Reshaping a minibinder against a TonB C-terminal domain

The surface we are looking at is a sheet of strands, bordered by loops and a short stretch of helix, with aromatic, polar and charged side chains lying side by side. It belongs to a TonB C-terminal domain-containing protein from Bacteroidota, and a 67-residue minibinder covers it.

Here is the target: MSDGEYMDTTSGNNEQCKEVNTYYYSVGGKYPESSSSLLKEAQIFLEKNSKTYSNNGYITFRFRINCDGKMMKKVQVLQTDENYKTNHFDKMFVNELFSFIKILDKWKIAKTKKDEPYSYITFITFKIKNGKVINIIP

And here is the starting binder: QLSKKELEGVSLDDIKKYEVVKIFKLESDDPKYKEYFVLLKEDGKPRMVVFFENKKNKKKGKLVLLN

Computed backbone of the complex, before any changes:
Amino acid sequence: MSDGEYMDTTSGNNEQCKEVNTYYYSVGGKYPESSSSLLKEAQIFLEKNSKTYSNNGYITFRFRINCDGKMMKKVQVLQTDENYKTNHFDKMFVNELFSFIKILDKWKIAKTKKDEPYSYITFITFKIKNGKVINIIP
Amino acid sequence: QLSKKELEGVSLDDIKKYEVVKIFKLESDDPKYKEYFVLLKEDGKPRMVVFFENKKNKKKGKLVLLN
């Protein structure tokens, strides 16, 4: 019974993978592009859509990377305004950001000391100003 | 201070010393921890942290800074 919205994805649905409660920071699992490079890619991706947005705030996507390096189905979406207070962005804007995340394909495959692959949880937060991504965290 | 990326031995009372603005409960099947995404301000500076509340011992929680 977690807070936030969930989105469905068709990628990363490998149920044979060992599930452990591990986060990206414990396995060096930050997406391997620099934050500035990823930011530019997100901005270019969003420019393909002709819609204009004006909202400010933060949108955080939390999801699991499966043992095959792919994003799993359940994605938690956490939204606030620029002051961290309750806020919800236009759903189409959130879906555009979600579409961008789904194309990321360089996720690290985490492995145990026995060389067994396993899944881990990661976060991506977009800072939004006037409907544009101005920063990505981490 | 949140200068370290990971802190252990953290309680909810330790977190409440900051200006906590928003807490999201995170989905988790972990038998040991309840997990929260906490948006707070440290001396006015916005911070994003994950708080792991130990179900058996409230003084043995963990805190991870994301930014």
């Amino acid at each position: 019974m977690s807070d936030g919205e969930y989105m469905d994805t068709t990628s990363g649905n490998n149920e044979q993978c060992k599930e452990v409660n591990t986060y990206y920071y414990s396995v060096g699992g930050k997406y391997p592009e620099s934050s500035s490079s990823l930011l530019k890619e997100a901005q270019i991706f969003l420019e393909k859509n002709s819609k204009t947005y004006s909202n400010n705030g933060y949108i955080t996507f939390r999801f699991r990377i499966n043992c095959d390096g792919k994003m799993m189905k359940k994605v938690q979406v956490l939204q606030t305004d620029e002051n961290y207070k309750t806020n919800h962005f236009d759903k189409m804007f959130v879906n555009e950001l979600f579409s961008f995340i789904k194309i990321l394909d360089k996720w690290k495959i985490a492995k145990t000391k026995k060389d067994e692959p396993y899944s881990y949880i990661t976060f991506i937060t977009f800072k939004i100003k006037n409907g544009k991504v101005i920063n990505i965290i981490p | 201070q949140l200068s370290k990326k990971e802190l252990e031995g953290v309680s909810l009372d330790d977190i409440k010393k900051y200006e906590v603005v928003k807490i999201f409960k995170l989905e988790s099947d972990d038998p040991k921890y309840k997990e929260y995404f906490v948006l707070l301000k440290e001396d006015g500076k916005p911070r994003m942290v994950v708080f792991f509340e130990n179900k058996k011992n409230k003084k043995k929680g963990k805190l991870v800074l994301l930014n």

Every structure and every verdict on binding here is computed, with no experiment behind it. Each step mutates the best design so far, which we call the parent, and only an improvement replaces it.

We begin with F37Y, which is predicted to loosen the binder's hold sharply. Phe37, on the binder's third strand, rests against the target's Thr60, Leu78 and Phe123. Tyrosine keeps those partners, but elsewhere a hydrogen bond to the target's Gln76 and a contact with its Thr80 disappear. Perhaps this largely nonpolar patch accommodates a hydroxyl poorly.

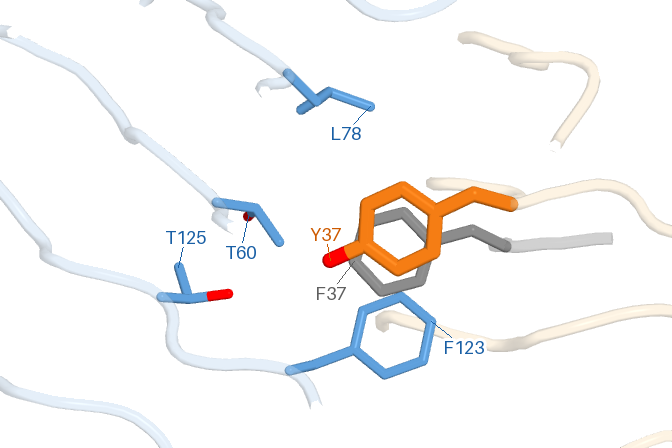
F37Y, with the old side chain in gray, the new one in orange, and the target's Thr60, Leu78, Phe123 and Thr125 in blue. Each close-up shows one of several predicted models, with close polar atoms joined by dashes; the text goes by what most predictions agree on, which may be fewer bonds.

The V21H, L39V and L66V variant shows much poorer predicted binding. The binder's strand positions 21 and 39 still reach the target's Tyr84, but lose its Lys85 and Thr80 respectively. In the binder's terminal loop, Val66 trades packing against the target's Tyr24 and Tyr25 for a backbone hydrogen bond. Shortening the leucines plausibly thins the interface, though we cannot blame any one mutation.

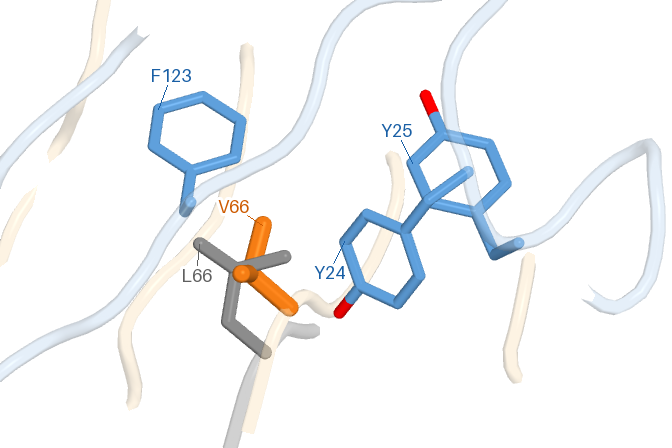
L66V beside the target's Tyr24, Tyr25 and Phe123.

With F37Y and L66I together, modelled engagement with the target likely fades. The binder's Tyr37 again keeps the same neighbours, while Ile66 loses the target's Phe123 and only grazes its Tyr24 and Tyr25. The contacts don't explain why this pair costs less than F37Y alone.

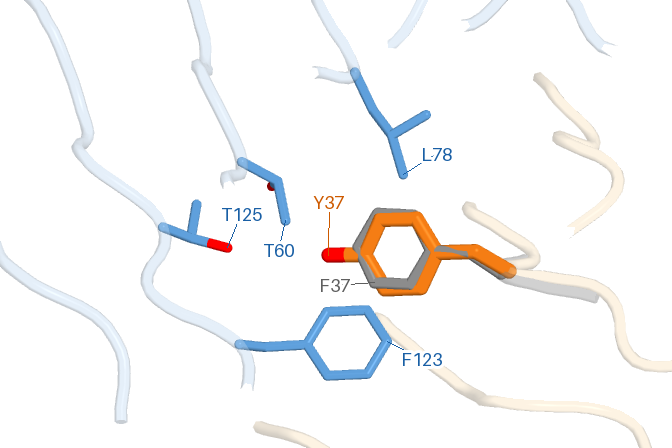
F37Y among the target's Thr60, Leu78, Phe123 and Thr125.

Provided F24Y and D30N are present, the hold is expected to loosen. On the binder's second strand, the new tyrosine hydrogen-bonds to the backbone of the target's Gln79 but leaves its Asp3. In a binder loop, Asn30 still touches the target's Asn21 without the hydrogen bond that aspartate makes. The new bond apparently fails to repay the losses.

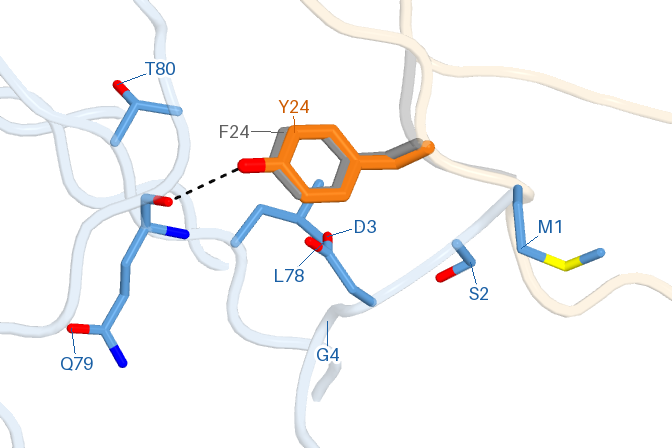
F24Y near the target's Asp3, Leu78, Gln79 and Thr80.

The V21S, F24L and L26F variant shows far poorer computed binding. The binder's Ser21 scarcely reaches the target's Tyr84, and its Leu24 keeps only the target's Leu78. The binder's Phe26 adds contacts with the target's Gln76 and Phe123, but the residues flanking it lose backbone hydrogen bonds. A ring in this loop seems a poor exchange for packing along the second strand.

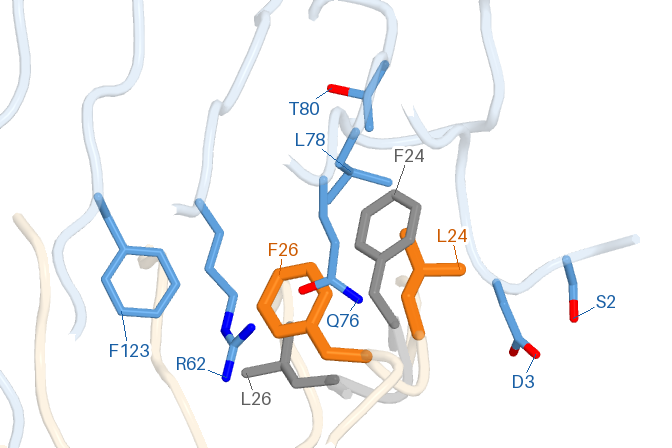
L26F and F24L with the target's Arg62, Gln76, Leu78, Thr80 and Phe123.

Next come K22R, K25V and F37L, and predicted engagement fades. The binder's Arg22 preserves the hydrogen bond to the target's Thr86, and its Val25 preserves the backbone bonds. Leucine at 37, however, loses the target's Thr60 and Phe123. The missing ring is a reasonable suspect, although this step doesn't isolate it.

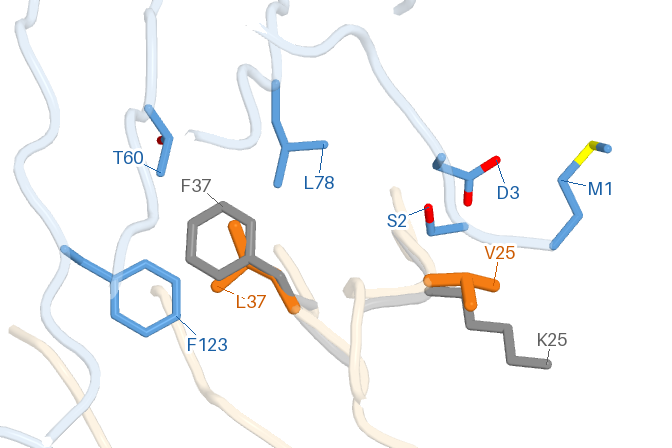
K25V and F37L with the target's Ser2, Asp3, Thr60, Leu78 and Phe123.

With V50L in place, the hold is predicted to tighten. Valine, on the binder's fourth strand, touches only the target's Phe123. Leucine, a carbon longer, keeps that contact and also reaches the target's Tyr23 and Tyr25, probably filling spare room among the rings. This variant becomes the parent.

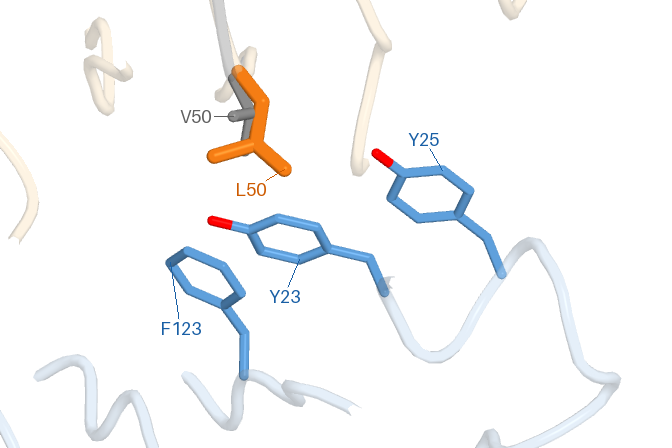
V50L among the target's Tyr23, Tyr25 and Phe123.

The E27D and D29N variant shows essentially unchanged predicted binding. In the binder's loop, Asp27 keeps the salt bridge to the target's Lys74, losing a hydrogen bond to its Tyr6 but gaining a backbone bond to its Gln76. Binder position 29 hardly meets the target either way. We keep the parent.

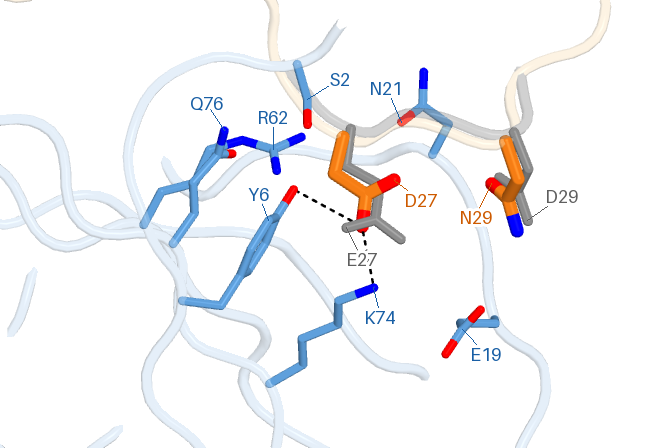
E27D and D29N near the target's Tyr6, Glu19, Asn21, Lys74 and Gln76.

With K22N, M48Q and N54D, modelled engagement likely intensifies. The binder's Asn22 retains the hydrogen bond to the target's Thr86 and adds one to the backbone of its Tyr84. On the binder's fourth strand, Gln48 exchanges methionine's broad packing for a hydrogen bond to the target's Thr125, while Asp54 makes no lasting contact. The binder's Ile23 also pairs backbones with the target's Ser2. Well-placed hydrogen bonds may explain the gain, and all three mutations go forward together.

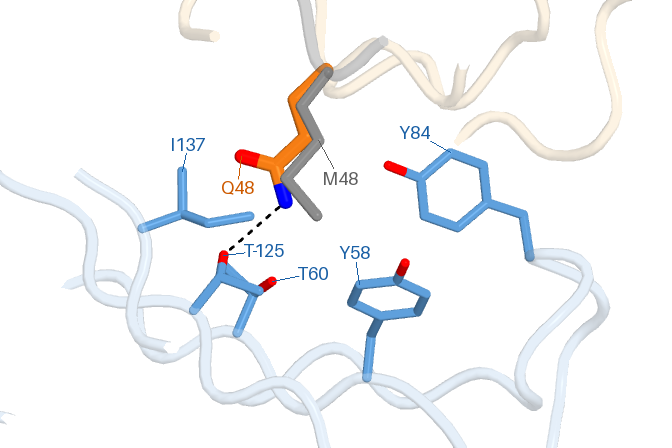
M48Q with the target's Tyr58, Tyr84, Thr125 and Ile137.

Provided E6P and F52L are present, the hold is expected to tighten. Pro6, in an early binder loop, settles against the target's Tyr25, which glutamate only brushes. The binder's Leu52 largely releases the target's Tyr23. Elsewhere the binder's Leu26 gains the target's Phe123 as its Leu50 lets go. Proline's rigidity and its fit against an aromatic ring may help, but the contacts are mixed. Both mutations join the parent.

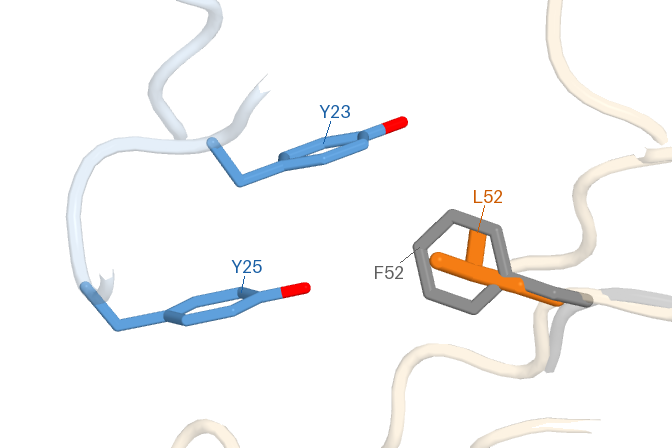
F52L beside the target's Tyr23 and Tyr25.

The N22F, E27Y and V64I variant shows much poorer predicted binding. Phenylalanine at 22 cannot make asparagine's side-chain hydrogen bonds. Tyrosine at 27 still touches the target's Tyr6, but loses the salt bridge to its Lys74 and the surrounding hydrogen bonds. The binder's Ile64 stays on the target's Tyr25. Stripping out those polar anchors is the likely cost.

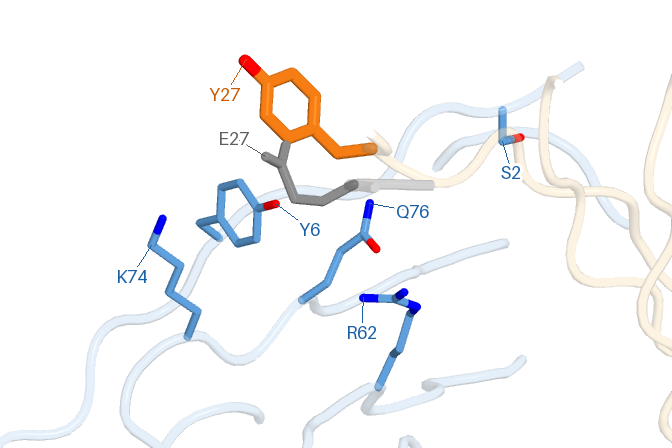
E27Y near the target's Ser2, Tyr6, Arg62, Lys74 and Gln76.

With N22W alone, computed engagement falls steeply. The parent's Asn22 hydrogen-bonds to the target's Tyr84 and Thr86. The variant cannot be placed reliably, so we can't read its contacts, and can only suspect that tryptophan is too bulky to stand in for that small amide.

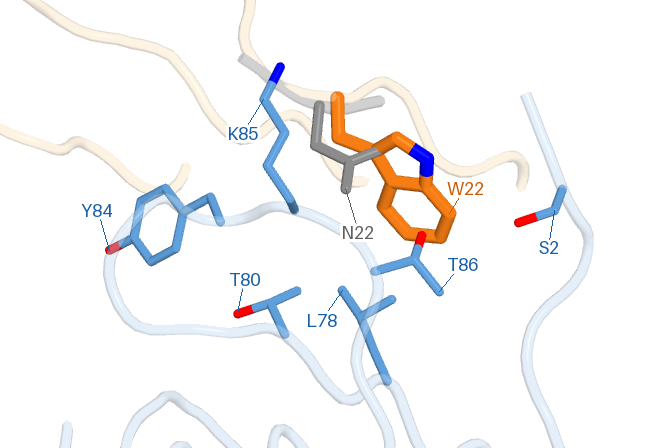
N22W with the target's Thr80, Tyr84, Lys85 and Thr86.

Put in L26V, L40E and L50F, and the hold is predicted to loosen greatly. The binder's Val26 loses the target's Phe123, while its Phe50 picks up that ring and leaves the target's Tyr25. Binder position 40 stays at the fringe. Leucines may simply fit better at 26 and 50, but these modest shifts don't account for so large a drop.

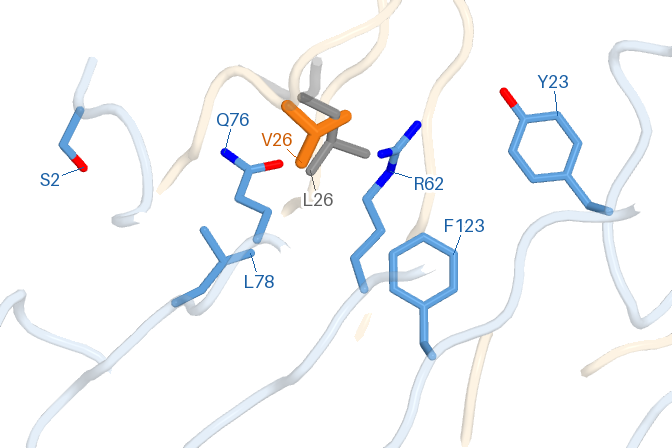
L26V near the target's Arg62, Leu78 and Phe123.

The F24A, L40H and L66V variant shows far poorer modelled binding. Without its ring, binder position 24 loses the target's Asp3 and Thr80. The binder's Val66 moves from the target's Tyr24 and Phe123 to its Ile137, and histidine at 40 finds no stable partner. Contacts change well beyond these sites, suggesting that the binder shifts when large side chains are removed.

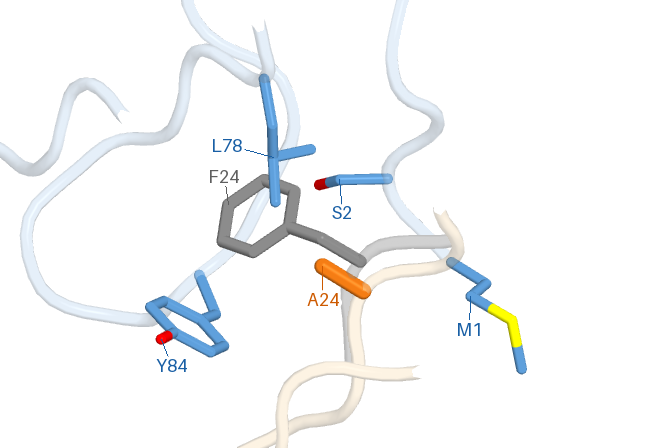
F24A, with the old binder laid onto the new pose, near the target's Ser2, Leu78 and Tyr84.

With E27D by itself, predicted engagement likely remains steady. Aspartate gives up hydrogen bonds to the target's Ser2 and Tyr6, yet keeps the salt bridge to its Lys74 and backbone bonds to its Arg62 and Gln76. Charge and backbone placement therefore seem to matter more than reach. The parent retains glutamate.

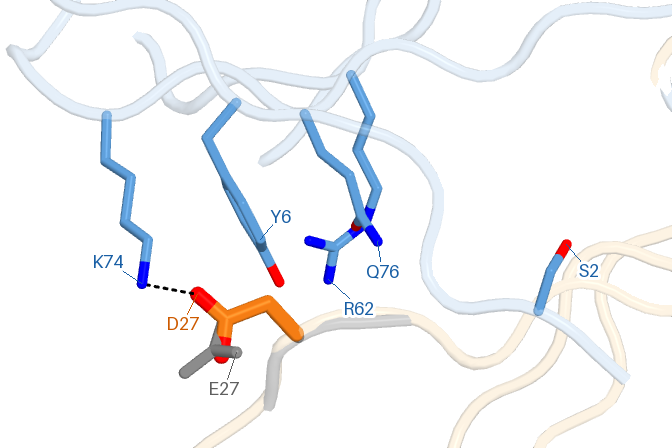
E27D among the target's Ser2, Tyr6, Arg62, Lys74 and Gln76.

Provided L26D, F37L and Q48I are present, the hold is expected to slacken considerably. The binder's Asp26 leaves the target's Phe123 and forms a salt bridge with its Arg62, but next door the binder's Glu27 loses its bonds to the target's Arg62 and Lys74. Leucine at 37 keeps the same partners this time, while isoleucine at 48 cannot hydrogen-bond to the target's Thr125. A new charge pair may come at the expense of an existing network.

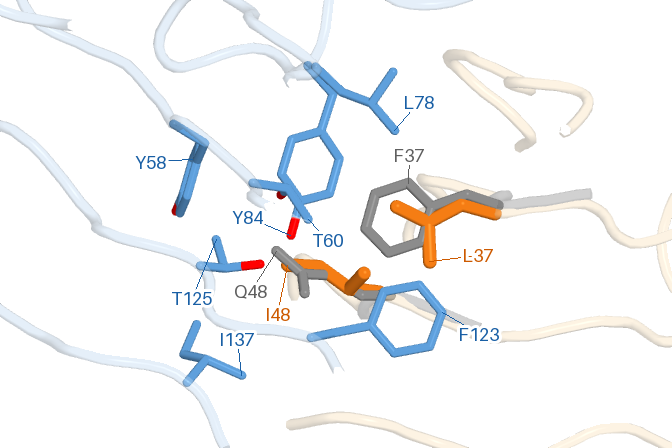
F37L and Q48I with the target's Thr60, Leu78, Tyr84, Phe123 and Thr125.

The D30Y and R47W variant shows poorer predicted binding. The binder's Tyr30 adds hydrogen bonds to the target's Val20, Asn21 and Arg64, while position 47 remains marginal. Elsewhere, a backbone bond to the target's Gln76 and packing against its Ile137 are lost. With such gains beside the losses, the contacts give no clear explanation.

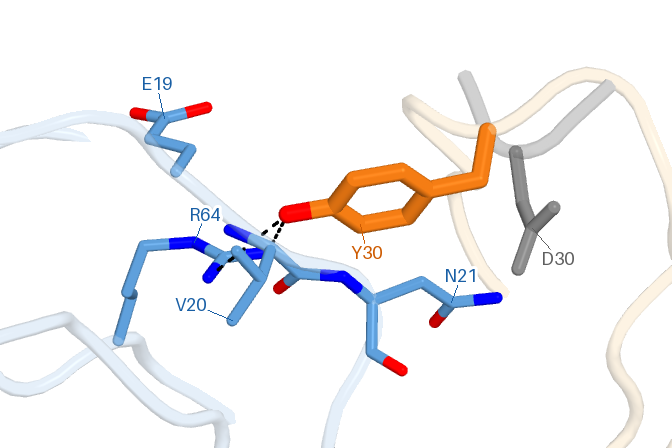
D30Y beside the target's Glu19, Val20, Asn21 and Arg64.

With Q48D and L50A, modelled engagement likely fades a great deal. The binder's Asp48 falls short of a hydrogen bond to the target's Thr125, and its Ala50 no longer reaches the target's Tyr25. The binder's Pro6 and Leu66 also lose their packing against the target's helix. Both replacements are probably too short, and aspartate may leave a charge unpaired.

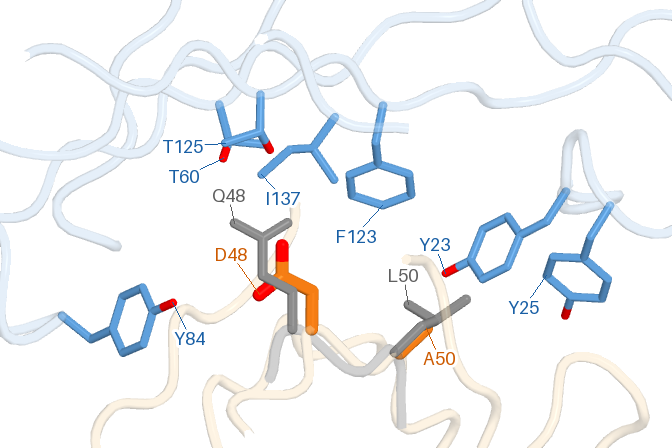
Q48D and L50A with the target's Tyr23, Tyr25, Phe123 and Thr125.

The best design overall thus carries E6P, K22N, M48Q, V50L, F52L and N54D. Its interface is confidently modelled, and its predicted binding is far better than that of the starting binder.

Here is its sequence: QLSKKPLEGVSLDDIKKYEVVNIFKLESDDPKYKEYFVLLKEDGKPRQVLFLEDKKNKKKGKLVLLN

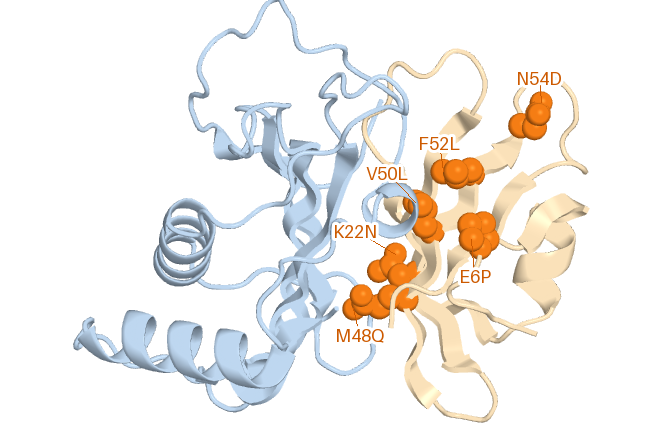
The whole final complex, with the target in pale blue, the binder in pale orange, and side chains that differ from the start as orange spheres.

So what does this target want? The predictions favor phenylalanines at binder positions 24 and 37, around the target's Leu78, and leucines at 26, 50 and 66, against its aromatic patch of Tyr23, Tyr24, Tyr25 and Phe123. Leucine at 50 is the only gain isolated by a single mutation. Proline at 6 and leucine at 52 are supported as a pair.

Around that packing, the predictions favor asparagine at 22 for the target's Tyr84 and Thr86, glutamine at 48 for its Thr125, and either acidic residue at 27 for its Lys74. They disfavor tyrosine at 37 and large aromatics at 22. On the less direct evidence of combined mutations, they also disfavor shrinking the side chains at 24, 50 and 66, and gaining new contacts at the cost of the backbone hydrogen bonds from binder positions 25 and 27.